Biochemist: The target is a Thoeris anti-defense 2-like domain-containing protein from Streptomyces.

Target sequence: MDFTAALRLLRGGHRLARRSWIQPGKYVYLEPAALCTSPEGTERTLVAHLRFVTADGTVQVGVQPSHAGLLADDWYDVDAEPPGGLAPGPGV

Starting nanobody, numbered sequentially: EVQLVESGGGLVKPGGSLRLSCAASGFEFDYSRMAWFRQAPGKEREFVSKIRYDLRTEYADSVKGRFTISRDNAKNSLYLQMNSLRAEDTAVYYCARELFEGGRWIYIWGQGTLVTVSS

Modelled complex:
Amino acid sequence: MDFTAALRLLRGGHRLARRSWIQPGKYVYLEPAALCTSPEGTERTLVAHLRFVTADGTVQVGVQPSHAGLLADDWYDVDAEPPGGLAPGPGV
Amino acid sequence: EVQLVESGGGLVKPGGSLRLSCAASGFEFDYSRMAWFRQAPGKEREFVSKIRYDLRTEYADSVKGRFTISRDNAKNSLYLQMNSLRAEDTAVYYCARELFEGGRWIYIWGQGTLVTVSS
């Protein structure tokens, strides 16, 4: 799917990845807005943002898709059953 | 604000049918993961069925072939058609939205609708 469809699924609470990401365990999800407490004890709004889970287990907060990712059509829902075996994708 | 409002519960005889509805608001319903759960008196809430945006479905083994989940994106509504009802189907039925948040799958619940299957 293209990024426009992927963004709608991100808003739907799904986990998305690109087929060009060779390493397993990579995905993006949308963290919705939430109330939080600042270090000085003030209630603040944590704005909605994207999080990227990397292959080495790091969670990157507030990420943006690359220009290649914004124009890509190889986005997929990682929790969906694939229709069959996957062919290797091009590099990022 | 996310809201889920169930309706269609009631009293029905064994072997009868009911159709539950869930009206949804405050989120992108078209691309959501929606589910039905139920809770019998004195028991834990248990999975009944779920439906994805792509219309893929899952059912608990206890309801397969008797219950059908569906969605109407134009009406922001989720449905559960319950056929061949049994006394063991007596429960409060909950509409739920499933989403990935804070690194885990979570549920946002409706208030529930009571289904009683009795002679």
């Amino acid at each position: 799917m293209d990024f426009t469809a992927a963004l709608r699924l991100l808003r739907g609470g799904h986990r998305l990845a690109r087929r060009s990401w060779i390493q397993p365990g990579k995905y993006v999800y949308l963290e919705p807005a939430a109330l939080c407490t600042s270090p000085e004890g003030t209630e603040r709004t944590l704005v909605a943002h994207l999080r990227f889970v990397t292959a080495d287990g790091t969670v990157q907060v507030g990420v943006q898709p690359s220009h290649a990712g914004l124009l890509a059509d190889d986005w997929y829902d990682v929790d969906a059953e694939p229709p069959g075996g996957l062919a290797p994708g091009p590099g990022v | 604000e996310v809201q889920l409002v169930e309706s269609g519960g009631g009293l029905v005889k064994p072997g009868g049918s009911l159709r539950l509805s869930c009206a949804a608001s405050g989120f992108e319903f078209d691309y959501s993961r929606m589910a039905w759960f139920r809770q019998a008196p004195g028991k834990e809430r248990e999975f009944v069925s779920k439906i994805r945006y792509d219309l893929r479905t899952e059912y608990a083994d206890s309801v397969k072939g008797r219950f059908t989940i569906s969605r109407d994106n134009a009406k922001n509504s989720l449905y559960l058609q319950m056929n061949s009802l049994r006394a063991e189907d007596t429960a409060v039925y909950y509409c739920a939205r499933e989403l990935f948040e804070g690194g885990r799958w979570i549920y946002i619940w409706g208030q529930g609708t009571l289904v009683t299957v009795s002679s």

Structural biologist: Every structure and every effect on binding here comes from computation rather than experiment.

Biochemist: The first round is Arg33→Leu + Tyr53→Phe. The binder's Arg33, in CDR1, rests against target His14, and its Tyr53, in CDR2, against target Leu9 and His14. Does the pair make a better binder?

Structural biologist: No, it is predicted to make a far worse one. The variant cannot be placed reliably on the target. Losing polar groups near target His14 may be the trouble, but the mutations cannot be judged separately. The starting design stays.

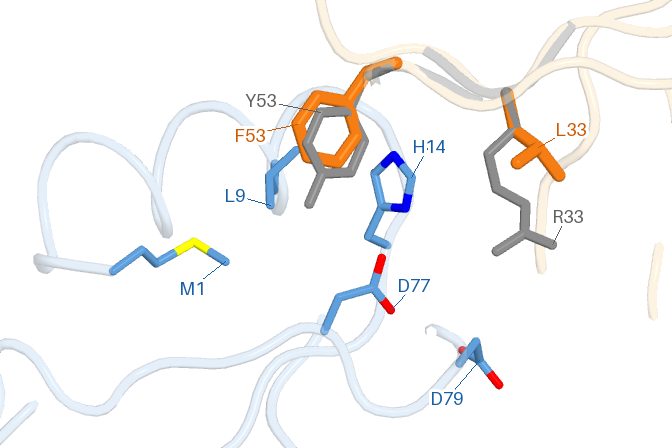
Arg33→Leu + Tyr53→Phe, laid onto the earlier design's pose near target Leu9, His14 and Asp77, with old side chains gray, new ones orange and target residues blue. Dashes in these pictures mark polar contacts in a single prediction; only those that persist from model to model count as bonds in the text.

Biochemist: In CDR3, the backbone of Gly102 hydrogen-bonds to target Glu31. Would binding be better or worse after Gly102→Tyr?

Structural biologist: Worse, by the prediction, and no trustworthy binding position emerges. The loop may need glycine's flexibility or small size to offer its backbone to the target.

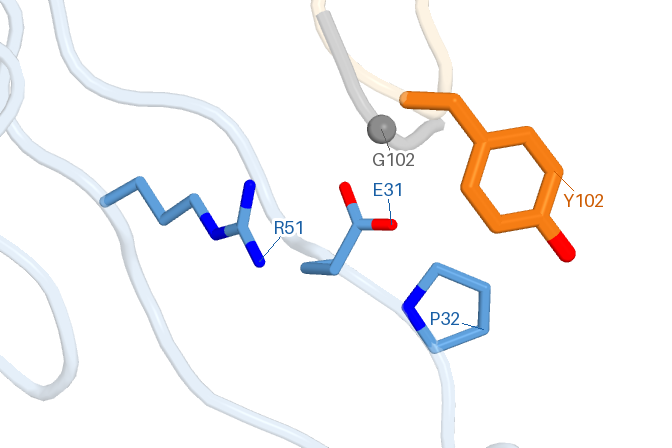
Gly102→Tyr beside target Glu31, Pro32 and Arg51.

Biochemist: Take Arg33→Gln + Glu58→Tyr. Arg33 lies against target His14, while Glu58, in CDR2, has no consistent partner. Is this variant going to bind worse?

Structural biologist: No, it is expected to bind better, and becomes the best design so far. Gln33 still meets target His14, Tyr58 makes no steady contact, and binder Tyr53 now reaches target Asp77. A neutral, polar neighbor may suit the histidine, though this round alone cannot assign credit.

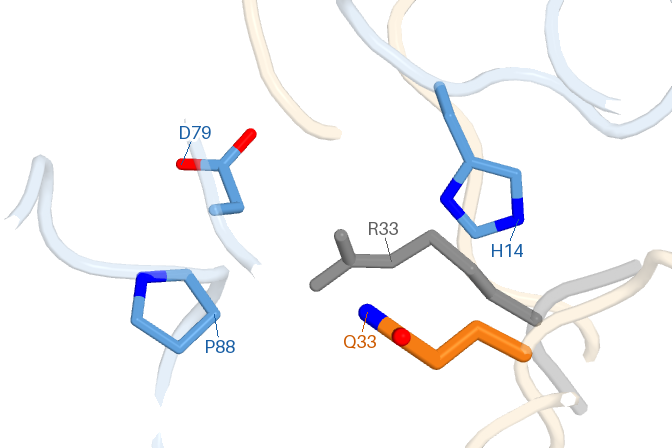
Arg33→Gln with target His14, Asp79 and Pro88.

Biochemist: In that design, Arg56 of CDR2 only grazes target Ala80 and Glu81. Does Arg56→Leu improve the binder?

Structural biologist: No, modelled binding weakens. Leu56 finds no stable partner, and target Asp77 loses both its salt bridge with binder Arg52 and its contact with binder Tyr53. The cost seems indirect, through a disturbance of CDR2.

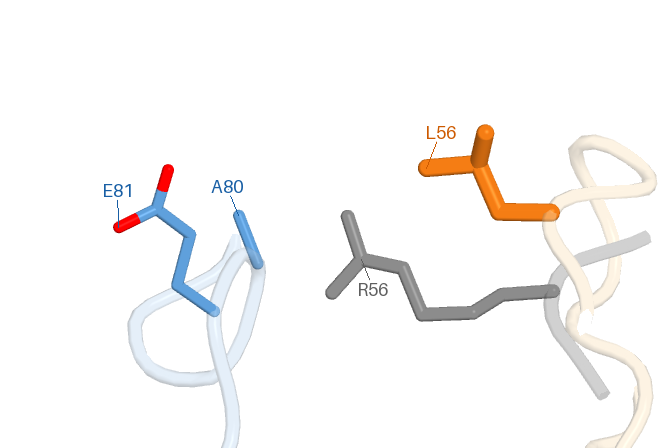
Arg56→Leu near target Ala80 and Glu81.

Biochemist: Trp105, in CDR3, sits against target Arg15, Asp79 and Pro88. Would the nanobody bind better or worse after Trp105→Tyr?

Structural biologist: Worse, the calculation suggests. Tyr105 touches target Asp79 and hydrogen-bonds to it, but gives up Arg15 and Pro88. The new bond apparently cannot replace tryptophan's broad ring surface.

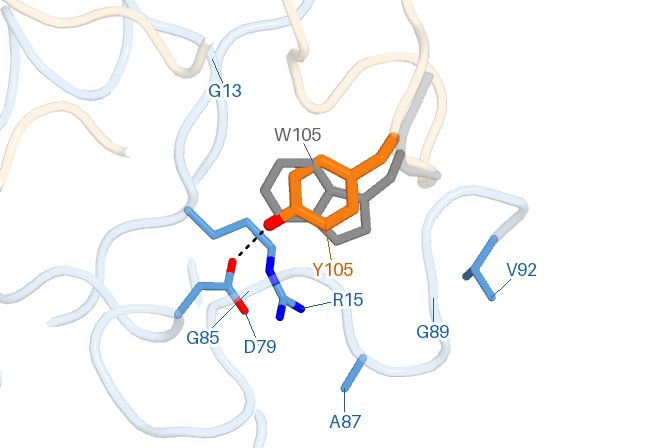
Trp105→Tyr among target residues including Gly13, Arg15 and Asp79.

Biochemist: Glu101, in CDR3, touches target Pro32 and lies close to target Glu31. Is the Glu101→Ala variant going to bind worse?

Structural biologist: No, predicted binding improves, and the mutation is carried forward. Ala101 keeps the contact with target Pro32. It probably helps by removing repulsion between the glutamates while staying small enough to fit.

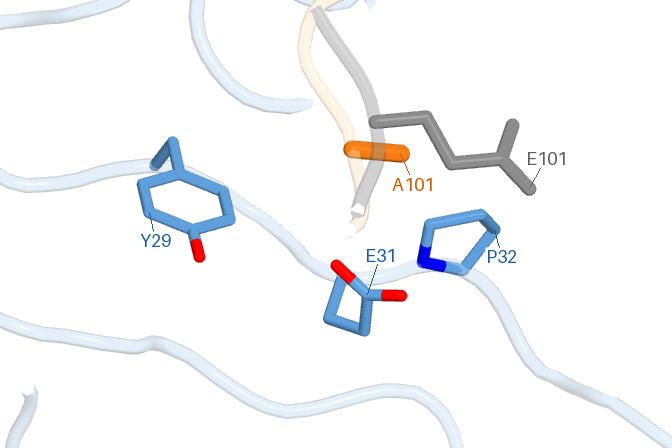
Glu101→Ala beside target Tyr29, Glu31 and Pro32.

Biochemist: Binder Arg56 now has no lasting contact with the target. Does Arg56→His make a better binder?

Structural biologist: No, it is computed to be about the same, so arginine stays. His56 meets target Pro83, while binder Tyr58 and Tyr107 pick up target Leu86 and Pro90, respectively. These partners lie in the target's proline- and glycine-rich tail, which may be too mobile to reward extra contact.

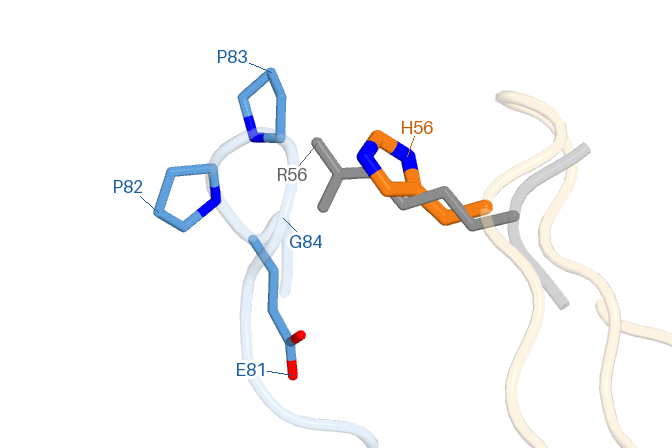
Arg56→His with target Glu81, Pro82, Pro83 and Gly84.

Biochemist: Ser32, in CDR1, brushes target Gly12 and His14. Would binding be better or worse after Ser32→Tyr?

Structural biologist: Worse, according to the model. Tyr32 leans on target Gly12 and hydrogen-bonds to the backbone of target Arg11. However, binder Arg97 loses its own bond to that backbone, and binder Tyr31 leaves target Leu9. The ring seems to displace neighbors already seated on this helix.

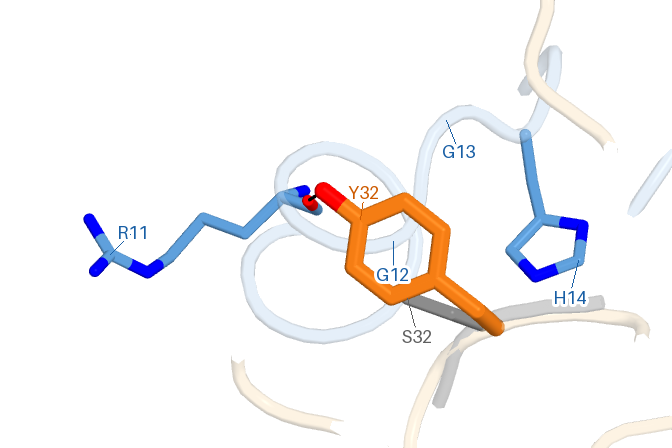
Ser32→Tyr next to target Arg11, Gly12, Gly13 and His14.

Biochemist: Binder Ala101 rests on target Pro32. Is the Ala101→Phe variant going to bind worse?

Structural biologist: Yes, far worse in the prediction. Phe101 still touches target Pro32 and gains nothing else. The contacts don't explain so large a drop, though a bulky ring could strain the loop's fit.

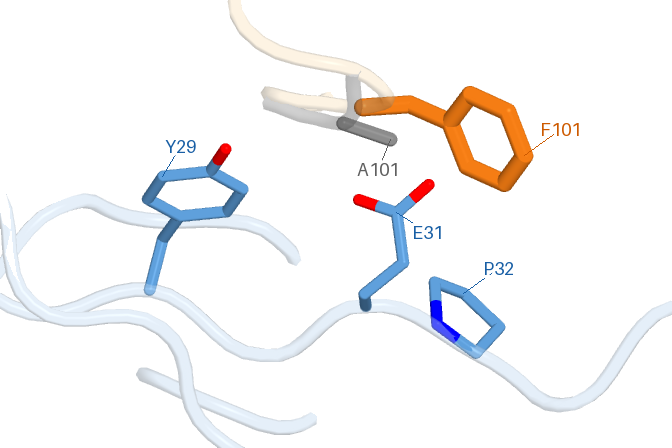
Ala101→Phe beside target Tyr29, Glu31 and Pro32.

Biochemist: Consider Ser32→Tyr + Gly103→Phe. Ser32 skims target Gly12 and His14, and Gly103, in CDR3, just reaches target Tyr29. Does the combination improve the binder?

Structural biologist: No, it is predicted to bind worse than the best design so far. Phe103 settles against target Tyr29, Val53 and Val59. Tyr32 again engages target Arg11 and Gly12, with the same losses for binder Tyr31 and Arg97. Since Ser32→Tyr is unfavorable alone, phenylalanine need not be harmful, but it fails to rescue the pair.

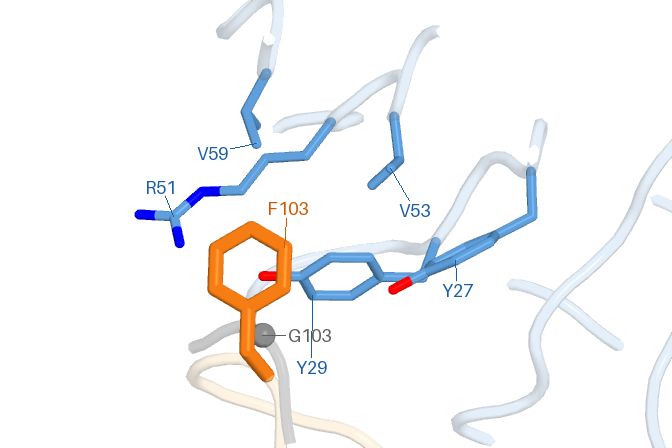
Gly103→Phe among target residues including Tyr29, Val53 and Val59.

Biochemist: In the best design so far, Trp105 lies against target Asp79. Would binding be better or worse after Trp105→Glu?

Structural biologist: Worse, as modelled. Glu105 holds no steady contact. It removes the ring and brings a negative charge toward an aspartate. Together with the tyrosine result, that suggests a large aromatic surface matters here.

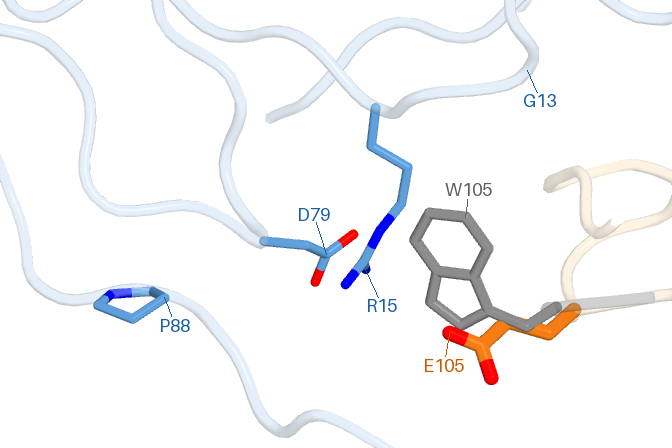
Trp105→Glu with target Gly13, Arg15, Asp79 and Pro88.

Biochemist: Binder Tyr58 currently touches target Ala87. Is the Tyr58→Glu variant, which restores the starting residue, going to bind worse?

Structural biologist: No, it is expected to bind about equally, and tyrosine stays. Glu58 has no regular partner, so the contact with the tail seems dispensable. This points to Arg33→Gln as the likely source of the earlier paired gain.

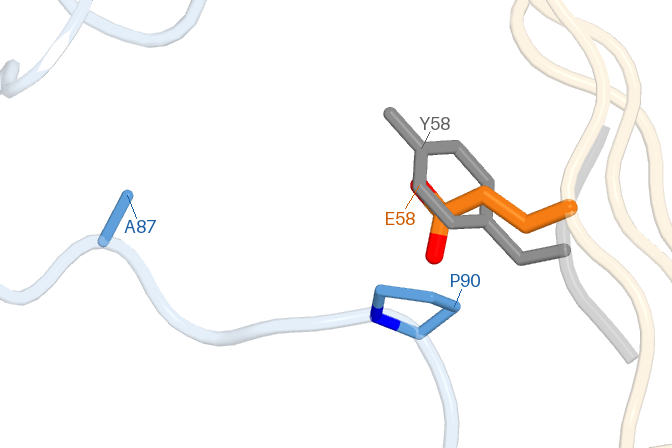
Tyr58→Glu near target Ala87 and Pro90.

Biochemist: Back to binder Ala101, against target Pro32. Does Ala101→Lys make a better binder?

Structural biologist: No, a worse one by the calculation. Lys101 keeps that contact but forms no salt bridge with nearby target Glu31. An opposite charge probably offers little unless the side chain can place it well.

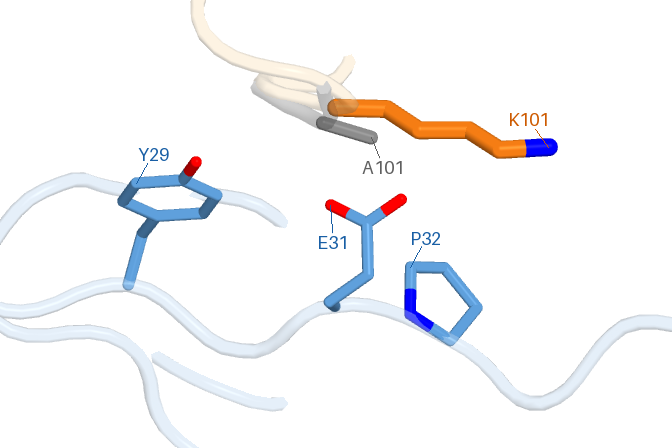
Ala101→Lys beside target Tyr29, Glu31 and Pro32.

Biochemist: Starting from the same alanine on target Pro32, would binding be better or worse after Ala101→Arg?

Structural biologist: Worse, the prediction says. Arg101 likewise touches target Pro32 without pairing with Glu31. Acidic, aromatic and basic residues all trail alanine here, so small size is the simplest explanation.

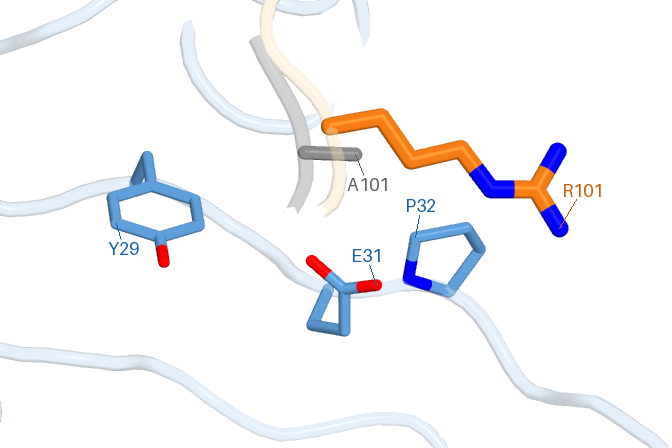
Ala101→Arg beside target Tyr29, Glu31 and Pro32.

Biochemist: Leu99, in CDR3, sits on target Gly13. Is the Leu99→Met variant going to bind worse?

Structural biologist: No, computed binding is similar, and leucine is kept. Met99 touches target Pro32 instead, apparently trading one modest contact for another.

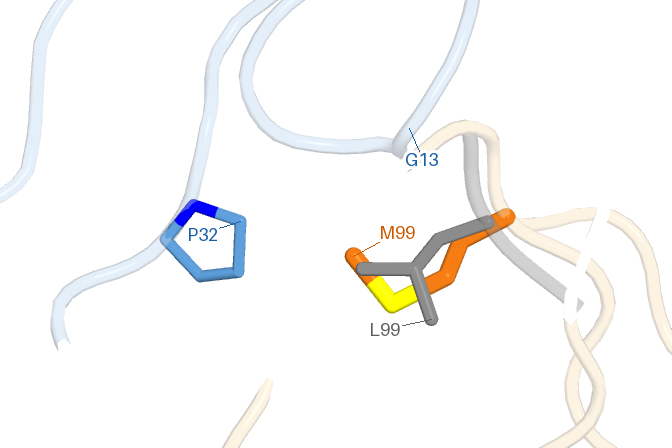
Leu99→Met with target Gly13 and Pro32.

Biochemist: Glu98, also in CDR3, makes only glancing contact with target Gly12. Does Glu98→His improve the binder?

Structural biologist: Yes, it is predicted to, and this becomes the best design so far. His98 only grazes target Pro90, while binder Tyr107 comes to rest on that proline. The benefit may come from removing a charge or resettling CDR3. The contacts leave it open, since the Tyr107 contact also appears with Arg56→His, without a gain.

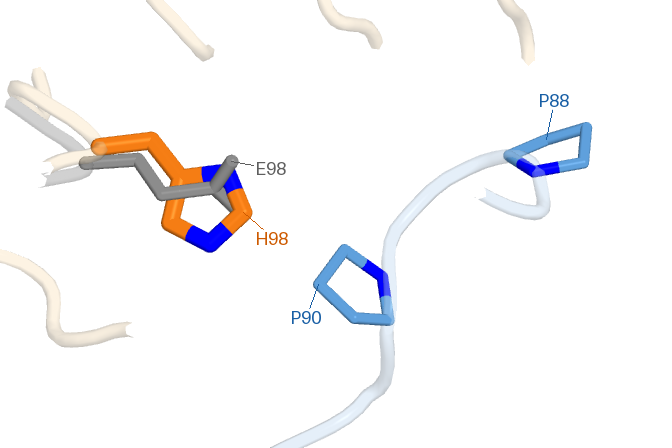
Glu98→His near target Pro88 and Pro90.

Biochemist: Phe100, in CDR3, lies against target Arg15, Tyr27 and Tyr29, and its backbone hydrogen-bonds to that of target Gly13. Would binding be better or worse after Phe100→Gln?

Structural biologist: Far worse in the model, so phenylalanine stays. Gln100 keeps the backbone bond and still meets target Arg15 and Tyr29, but loses Tyr27. A flexible amide probably cannot fill this aromatic patch as a flat, hydrophobic ring does.

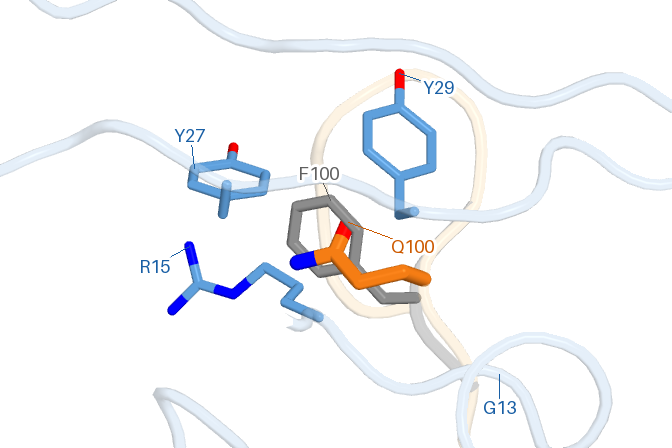
Phe100→Gln with target Gly13, Arg15, Tyr27 and Tyr29.

Biochemist: Which design ranks best overall?

Structural biologist: The one carrying Arg33→Gln + Glu58→Tyr + Glu98→His + Glu101→Ala. It is predicted to bind far better than the start, with moderate confidence in the modelled interface.

Its sequence is: EVQLVESGGGLVKPGGSLRLSCAASGFEFDYSQMAWFRQAPGKEREFVSKIRYDLRTYYADSVKGRFTISRDNAKNSLYLQMNSLRAEDTAVYYCARHLFAGGRWIYIWGQGTLVTVSS

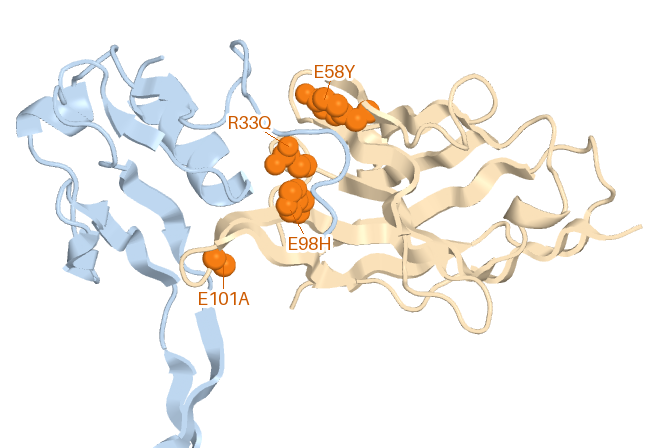
The whole final complex, with the target pale blue, the binder pale orange and the side chains that differ from the start as orange spheres.

Biochemist: So what does this target want from a binder?

Structural biologist: The predictions favor a CDR3 that combines large rings with small residues. Binder Phe100 belongs against target Arg15, Tyr27 and Tyr29, and binder Trp105 against target Asp79. Between them, a small Ala101 meets target Pro32, while the backbones of Gly102 and Gly103 hydrogen-bond to target Glu31 and Tyr29, respectively. Histidine is preferred to glutamate at binder position 98.

In CDR1, neutral, polar Gln33 appears to suit target His14. The modelled interface also has binder Tyr31 on target Arg8 and Leu9, binder Glu28 and Arg97 holding target Arg11, and binder Arg52 and Tyr53 holding target Asp77, although none of those binder residues is varied alone.

The predictions argue against long or bulky side chains at binder position 101, tyrosine at 32 or 102, leucine at 56, the Leu33 and Phe53 pairing, and giving up the rings of Phe100 or Trp105. Extra contact with the target's tail is no guarantee of a gain, so they favor preserving the fit around its helix, the adjoining loop and the aromatic strand.